# A minibinder for the acidic helical face of a carrier domain

A surface that mixes exposed hydrocarbon with carboxylates poses a chemical problem: a binder must cover the nonpolar patches without depriving the charged groups of water or hydrogen-bond partners. The target here, a carrier domain-containing protein from Alphaproteobacteria, presents such a surface on its helices and their connecting loops. The binder is a helical miniprotein of 67 residues. All structures and binding effects are computational predictions, with no experimental measurement behind them.

Target sequence, possibly one domain of the protein: MSAPDLMSVQKNLLAYLIENSGVNVSGGIDPEENLLDSGILDSLGIAEVTEYMEKEFGIAIDEDEITSQNYKTLNALSGFCHSKITSAAA

Starting binder sequence: MSKKKRYALIALKNIKGGIDMKAIDKELFDRIEDLVENITDSEEDLKEFKELVKEFEKKIKEYKKKQ

Predicted starting complex, target first:
Amino acid sequence: MSAPDLMSVQKNLLAYLIENSGVNVSGGIDPEENLLDSGILDSLGIAEVTEYMEKEFGIAIDEDEITSQNYKTLNALSGFCHSKITSAAA
Amino acid sequence: MSKKKRYALIALKNIKGGIDMKAIDKELFDRIEDLVENITDSEEDLKEFKELVKEFEKKIKEYKKKQ
């Protein structure tokens, strides 16, 4: 059995954010751009992407893991999501 | 707890960015909290919640603009 690698997770989340963002991201999203300050992820968006990751990758995210450190950039979010995937597989 | 209630609790927690919510709009915030407490698995409840949160966040943005 193969779990998705980090780049696959990042590409998945990038596509999700572009399709589901309330702000104009037609030029894409820089992986180090602050998603929270830019408004790409607002309060509803945080709840929505959390549910998306849980459903898409079969992981469980605790409320205390929903932090600015984990959610602030695409790199952080994908790294966090990937770590949850690998932990669930163990 | 229902999936819609969990979603609403996550969203509610992330509204509270160190701002006095009562200074923004106490009545609207109280409505949001009451709705979250009573939210069911109905799509109508979720739609209402999302509408109220969007309205409240617009007011937060306007409040910050005046600071």
């Amino acid at each position: 059995m193969s779990a998705p690698d980090l780049m696959s997770v990042q590409k998945n989340l990038l596509a999700y954010l572009i399709e589901n963002s309330g702000v104009n991201v037609s030029g894409g999203i820089d992986p180090e751009e602050n998603l929270l300050d830019s408004g790409i992820l607002d309060s509803l968006g945080i709840a929505e992407v959390t549910e998306y990751m849980e459903k898409e990758f079969g992981i469980a995210i605790d409320e205390d893991e929903i932090t600015s450190q984990n959610y602030k950039t695409l790199n952080a979010l994908s790294g966090f999501c990937h770590s949850k995937i690998t932990s669930a597989a163990a | 707890m229902s999936k819609k209630k969990r979603y609403a609790l996550i969203a509610l927690k992330n509204i509270k960015g160190g701002i006095d919510m009562k200074a923004i709009d106490k009545e609207l915030f109280d409505r949001i909290e009451d709705l979250v407490e009573n939210i069911t698995d109905s799509e109508e409840d979720l739609k209402e919640f999302k509408e109220l949160v969007k309205e409240f966040e617009k007011k937060i943005k306007e409040y910050k603009k005046k600071q």

On helix 1 of the starting binder, Arg6 forms a salt bridge with target Glu54 and a hydrogen bond to the Ile61 backbone. Binder Tyr7 lies against target Leu44, Ala47, Glu48 and Glu51, while binder Ile10, Ala11 and Asn14 extend the contact. Helix 3 gathers around target Leu44, and its Glu57 hydrogen-bonds to target Ser43. Each mutant is made from, and compared with, the working design, meaning the best sequence up to that point.

## Helix 1 against the target's helical face

The K13R and N14L mutant is predicted to be tolerated, with no clear gain or loss. Binder Lys13 only grazes target Glu63, and arginine finds no lasting partner. Binder Asn14 rests on target Ser43 and Ile46, whereas leucine meets Thr67 and Ser68 in a shifted pose. Binder Arg6 switches to target Glu63, leaving Glu54 to binder Lys3. The exchanged contacts appear to balance, and the starting sequence is kept.

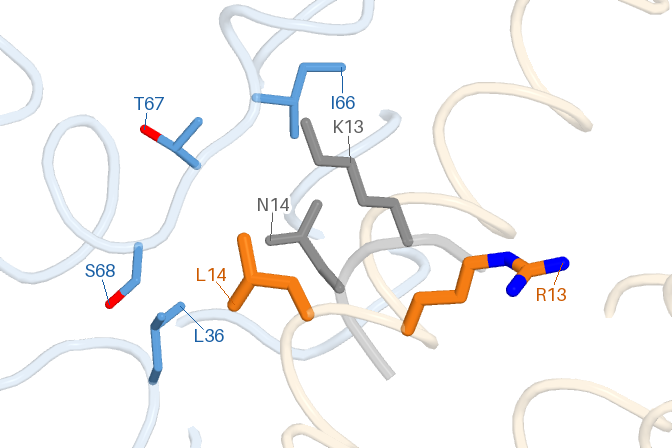
N14L and K13R near target Leu36, Ile66, Thr67 and Ser68, with the old binder laid onto the new pose (old side chains gray, new ones orange, target residues blue). These views use one predicted model apiece and draw its polar contacts as dashes; the text follows the consensus of the predictions, so the two can differ.

K4F with Y7T gives a predicted gain. Binder Lys4 has no stable contact, but phenylalanine lies on target Ala47 and Glu48. Threonine at binder position 7 gives up the tyrosine's hydrogen bond to target Glu48 and sits against Ala47, Thr50 and Ile66. The pose shifts, so that binder Lys3 takes over target Glu54 and the Ile61 backbone while binder Arg6 pairs with target Glu63. The new ring plausibly covers part of the surface that tyrosine vacates, although neither mutation can be credited alone. Both enter the working design.

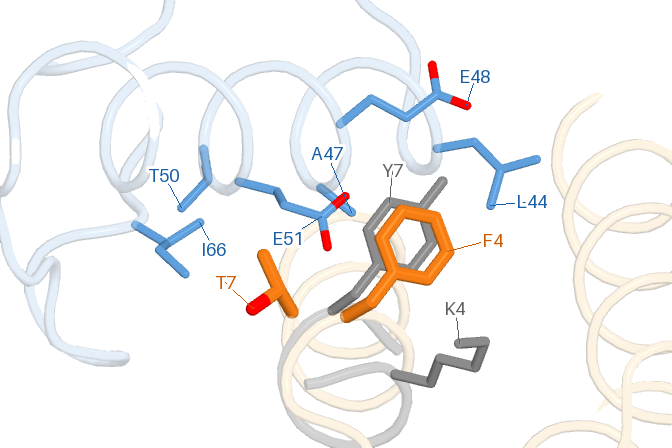
Y7T and K4F among target Leu44, Ala47, Glu48, Thr50, Glu51 and Ile66, with the old binder laid onto the new pose.

## The surface around target Ser43 and positions beyond it

A8I together with A11N is predicted to be severely damaging. In the working design, binder Ala8 lightly brushes target Ser43, Leu44 and Ala47, and binder Ala11 fits against target Ser43 and Ile46. The mutant cannot be placed reliably, so its contacts are unknown. Helix 1 may pass too close to the target here to accommodate larger side chains.

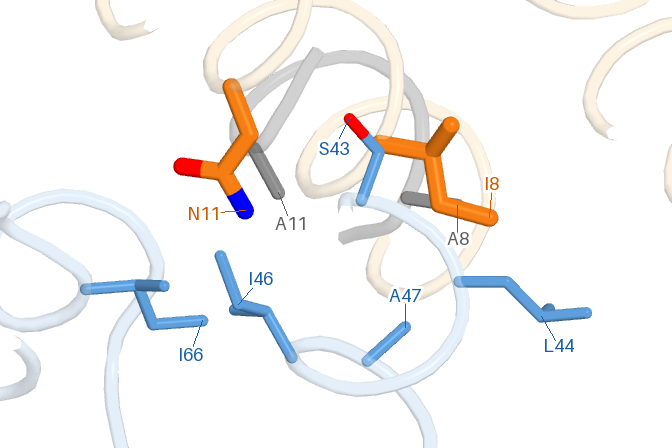
A8I and A11N beside target Ser43, Leu44, Ile46, Ala47 and Ile66.

With F4V and I15R, the modelled interaction gets much weaker. Valine at binder position 4 touches target Glu51 instead of covering Ala47 and Glu48. Binder Ile15 lies on target Ser43, whereas arginine reaches Leu36 and hydrogen-bonds to the backbones of Leu36 and Leu41. These bonds do not rescue the pair, perhaps because the aromatic packing is lost or because partly burying a charge is costly.

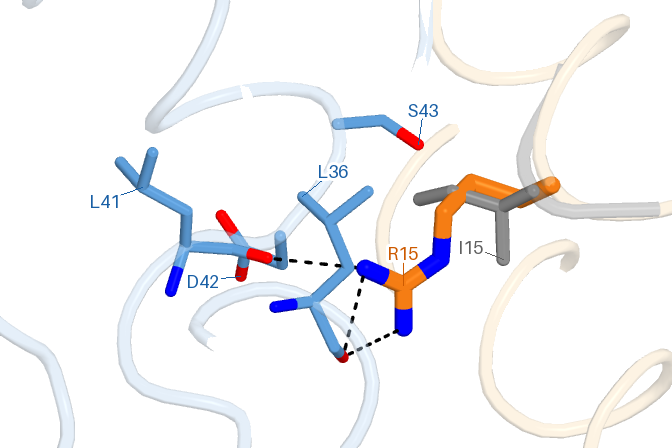
I15R with target Leu36, Leu41, Asp42 and Ser43.

Combining I15N and E57K produces a large predicted loss. No dependable bound arrangement emerges. Both original binder residues contact target Ser43, Ile15 through packing and Glu57 also through hydrogen bonds to its side chain and backbone. Lysine would remove the like-charge encounter with target Asp42, but its side chain cannot accept hydrogen bonds. That may matter more, as may the polarity introduced at binder position 15.

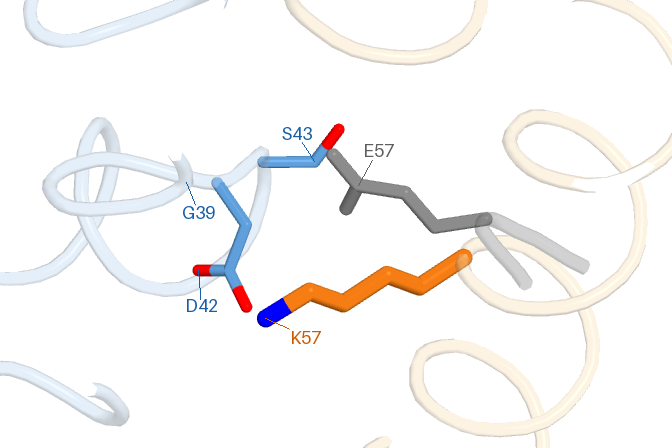
E57K near target Gly39, Asp42 and Ser43, with the mutant laid onto the earlier design's pose.

L9F and E44A leave the modelled interaction essentially unchanged. Binder position 9 on helix 1 and position 44 on helix 3 make no persistent contact with the target before or after mutation, which fits the neutral result. Neither change is retained.

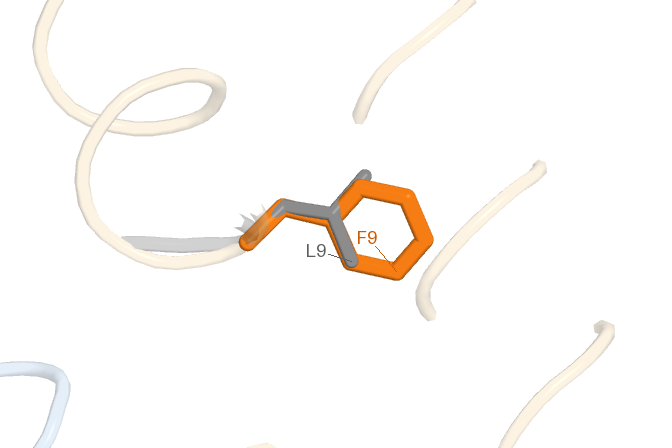
L9F on the binder, with no target residue close enough to be drawn.

The A11L and L12R mutant is predicted to be highly damaging. Binder Ala11 normally sits against target Ser43 and Ile46, and binder Leu12 both touches that serine and hydrogen-bonds to it through the main chain. The mutant has no well-defined pose. Crowding by leucine is a reasonable explanation, but the added charge next door could also contribute.

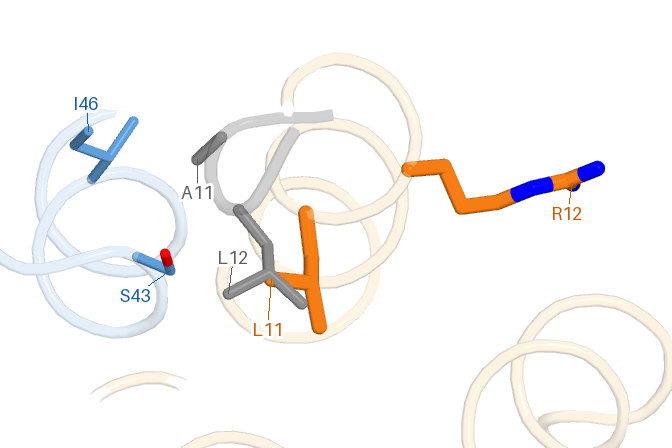
A11L and L12R beside target Ser43 and Ile46, with the mutant superimposed on the earlier design's pose.

K3D paired with A11R brings a large predicted loss, and the binder's placement becomes uncertain. Binder Lys3 forms a salt bridge with target Glu54 and a hydrogen bond to the Ile61 backbone, whereas aspartate would face that glutamate with a like charge. Arginine at binder position 11 would need far more room than the methyl group beside target Ser43 and Ile46. Either effect could be responsible.

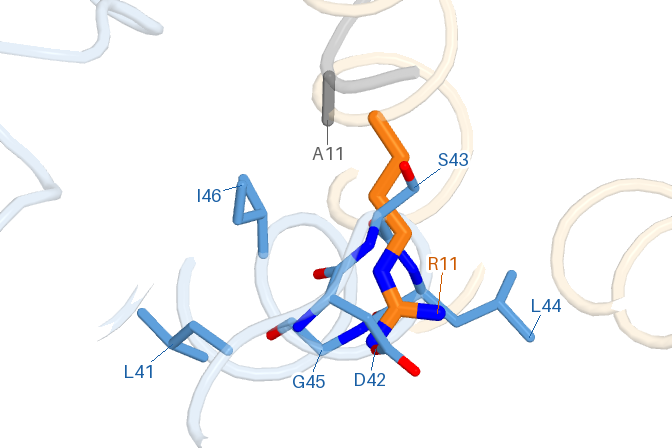
A11R against target Leu41 through Ile46, with the mutant laid onto the earlier design's pose.

## The face spanning target Ala47, Glu54 and Glu63

I10A with F56M is predicted to be advantageous. Binder Ile10 contacts target Glu63 and Ile66, and alanine keeps only Glu63 in this model. Binder position 56, on helix 3, has no sustained target contact as either residue. Elsewhere, binder Asn14 gains a hydrogen bond to the backbone of target Glu63, and binder Lys16 to those of target Leu36 and Leu41, while binder Leu12 loses its bond to target Ser43. A smaller side chain or altered internal packing may let helix 1 settle differently. Both mutations are carried forward.

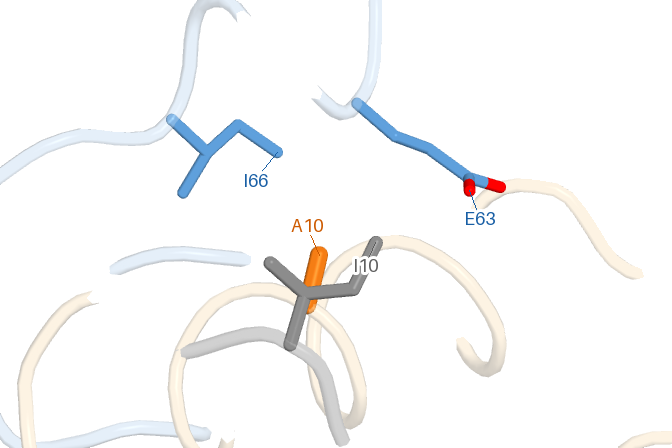
I10A next to target Glu63 and Ile66.

When F4W and A11I are introduced, the modelled interaction gets far weaker. Binder Phe4 now covers target Leu44, Ala47 and Glu48, and binder Ala11 remains against target Ser43 and Ile46. The mutant yields no trustworthy complex. The indole may be too large, but branched isoleucine at position 11 could suffice, given the other mutants that enlarge this alanine.

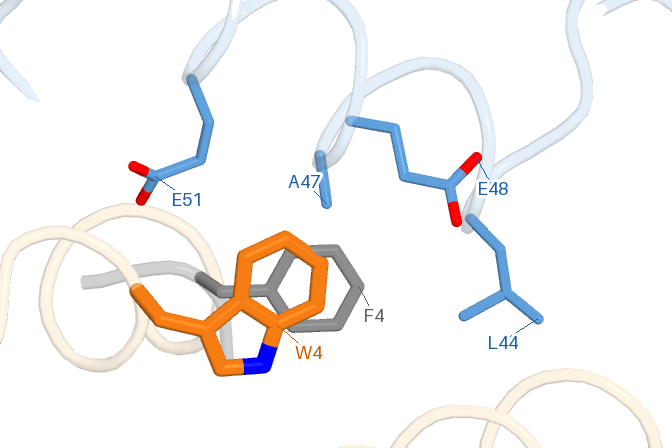
F4W with target Leu44, Ala47, Glu48 and Glu51.

K3N and R6Y are predicted to be tolerated, without a net benefit. Binder Asn3 loses the lysine's bonds to target Glu54 and Ile61, and binder Tyr6 only skims target Glu63, where arginine forms a salt bridge. These ion pairs seem to contribute little, possibly because water competes for them. This also suggests that the K3D and A11R result reflects more than the mere loss of lysine. The working design is unchanged.

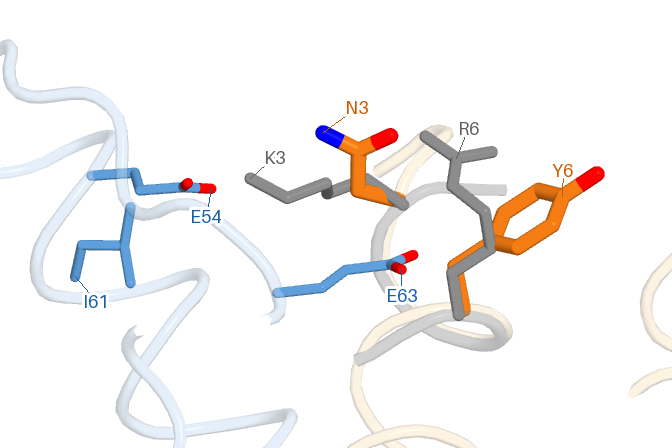
R6Y and K3N near target Glu54, Ile61 and Glu63.

With T7F and K66A, the modelled interaction gets stronger. Phenylalanine at binder position 7 preserves the threonine's contacts with target Ala47, Thr50 and Ile66 and extends to Glu51 and Glu54. Binder Phe4 also gains target Glu51, while binder Lys3 loses its hydrogen bond to target Ile61. Binder position 66, at the end of helix 3, does not engage the target in either form. Broader packing, including over the glutamates' methylene groups, is the likelier cause, though T7F is not tested alone. The working design adopts both mutations.

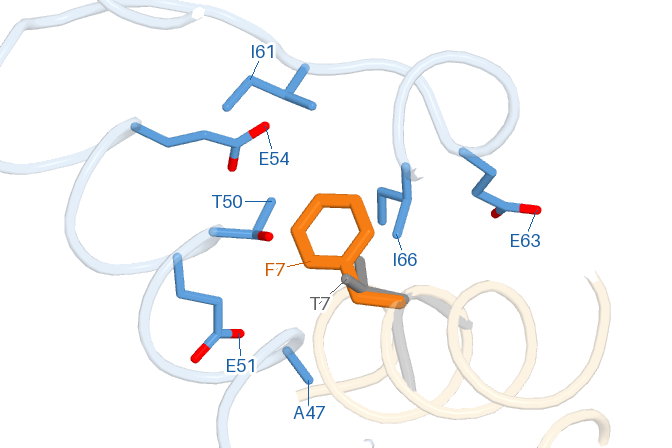
T7F among target Ala47, Thr50, Glu51, Glu54, Ile61, Glu63 and Ile66.

## The start of helix 1 and the flank of helix 3

F4H combined with E57S causes a large predicted loss. Histidine at binder position 4 adds a hydrogen bond to target Glu51 but no longer covers Leu44 or Glu48. Serine at binder position 57 still bonds to the side chain of target Ser43, but loses its backbone and the contact with Asp42. Binder Lys16 also lets go of target Leu36, Leu41 and Asp42. Relief of the charge repulsion at target Asp42 apparently cannot offset these losses.

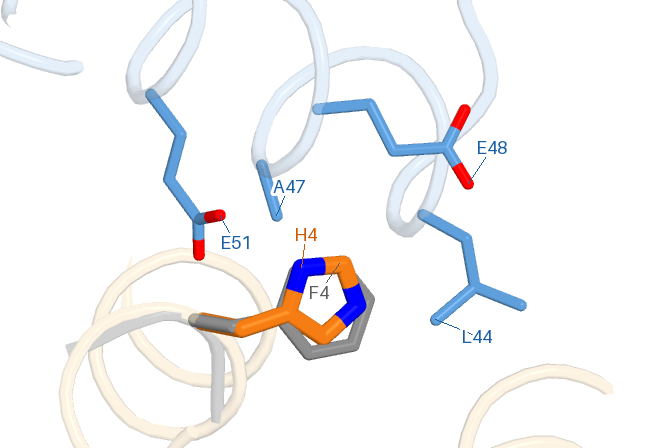
F4H beside target Leu44, Ala47, Glu48 and Glu51.

The F4L and F7Y mutant is predicted to be damaging, though less severely. Binder Leu4 keeps most of the ring's contacts but misses target Leu44. Binder Tyr7 retains the phenylalanine's packing, reaches target Glu63, and hydrogen-bonds to Glu54 and the Ile61 backbone. Binder Lys50 gains a salt bridge with target Glu48, while binder Ala10 loses a contact that it makes with target Ile66 in the working design. The contacts alone do not explain the loss; the new polar bonds may not repay the cost of displacing water.

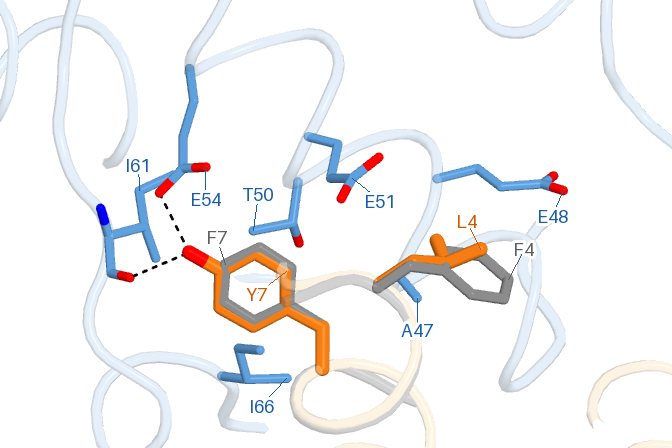
F7Y and F4L with target Ala47, Glu48, Thr50, Glu51, Glu54, Ile61 and Ile66.

L9F with K47S is predicted to be neutral. Neither the old nor the new side chains at these binder positions, on helices 1 and 3, hold a contact with the target. The result agrees with the earlier L9F mutant, and the pair is not adopted.

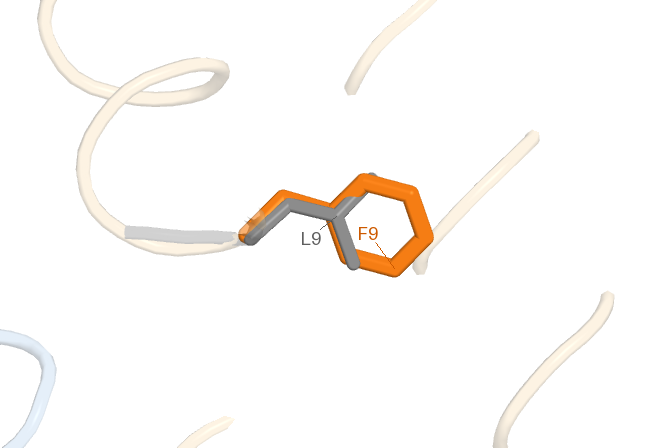
The binder's L9F mutation, with no target residue near enough to appear.

F49H and E57S together make the modelled interaction much weaker, and no reliable pose results. Binder Phe49 has no stable target contact in the working design, so histidine might act by disturbing the binder's own packing. Serine at binder position 57 is probably too short to reproduce the glutamate's hold on both the side chain and backbone of target Ser43.

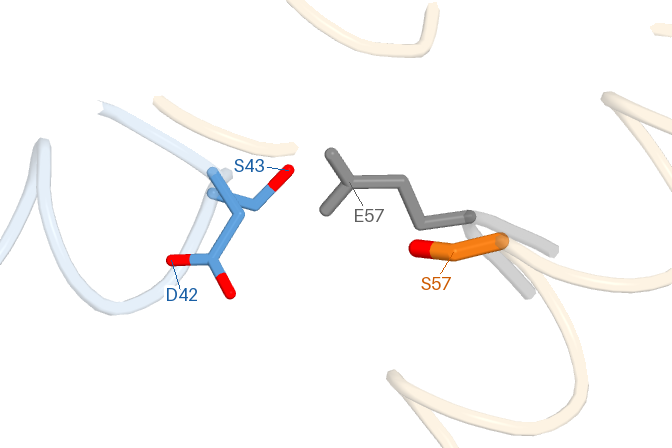
E57S near target Asp42 and Ser43, with the mutant superimposed on the earlier design's pose.

## The interface as a whole

The best design is the one obtained with T7F and K66A. Relative to the starting binder it carries K4F, Y7F (by way of threonine), I10A, F56M and K66A, which together give a large predicted gain and a confidently modelled interface.

Final binder sequence: MSKFKRFALAALKNIKGGIDMKAIDKELFDRIEDLVENITDSEEDLKEFKELVKEMEKKIKEYKKAQ

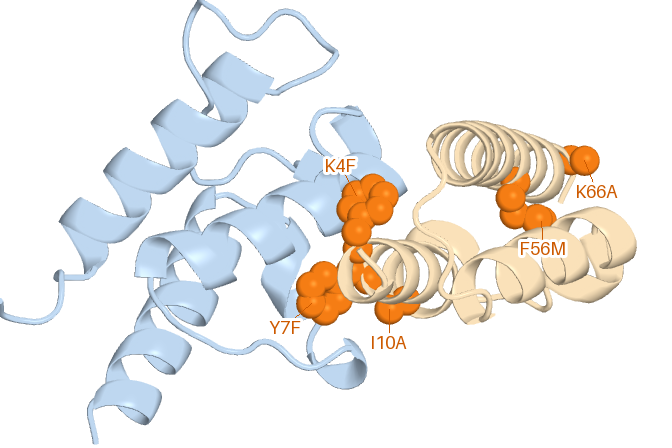
The final complex, with the target pale blue, the binder pale orange and side chains that differ from the start as orange spheres.

The predictions favor phenylalanines at binder positions 4 and 7, covering the target helix from Leu44 to Glu54 and reaching Ile66. Further along helix 1 they favor alanines at positions 10 and 11. Beyond these, binder Asn14 and Lys16 supply hydrogen bonds to the target backbone, and hydrophobic binder Ile15 lies against target Leu36, Ile46, Ile66, Thr67 and Tyr71. On helix 3, binder Lys50, Val53 and Lys54 surround target Leu44, and glutamate at position 57 is the preferred partner for target Ser43 despite the nearby Asp42.

Because the mutations come in pairs, these preferences remain inferences. The predictions disfavor enlarging binder Ala11, replacing Phe4 or Glu57, and making Ile15 polar or charged, while the salt bridges of binder Lys3 and Arg6 appear dispensable. For all the acidity of this surface, they favor close nonpolar packing and well-placed hydrogen bonds around target Ser43 over added positive charge.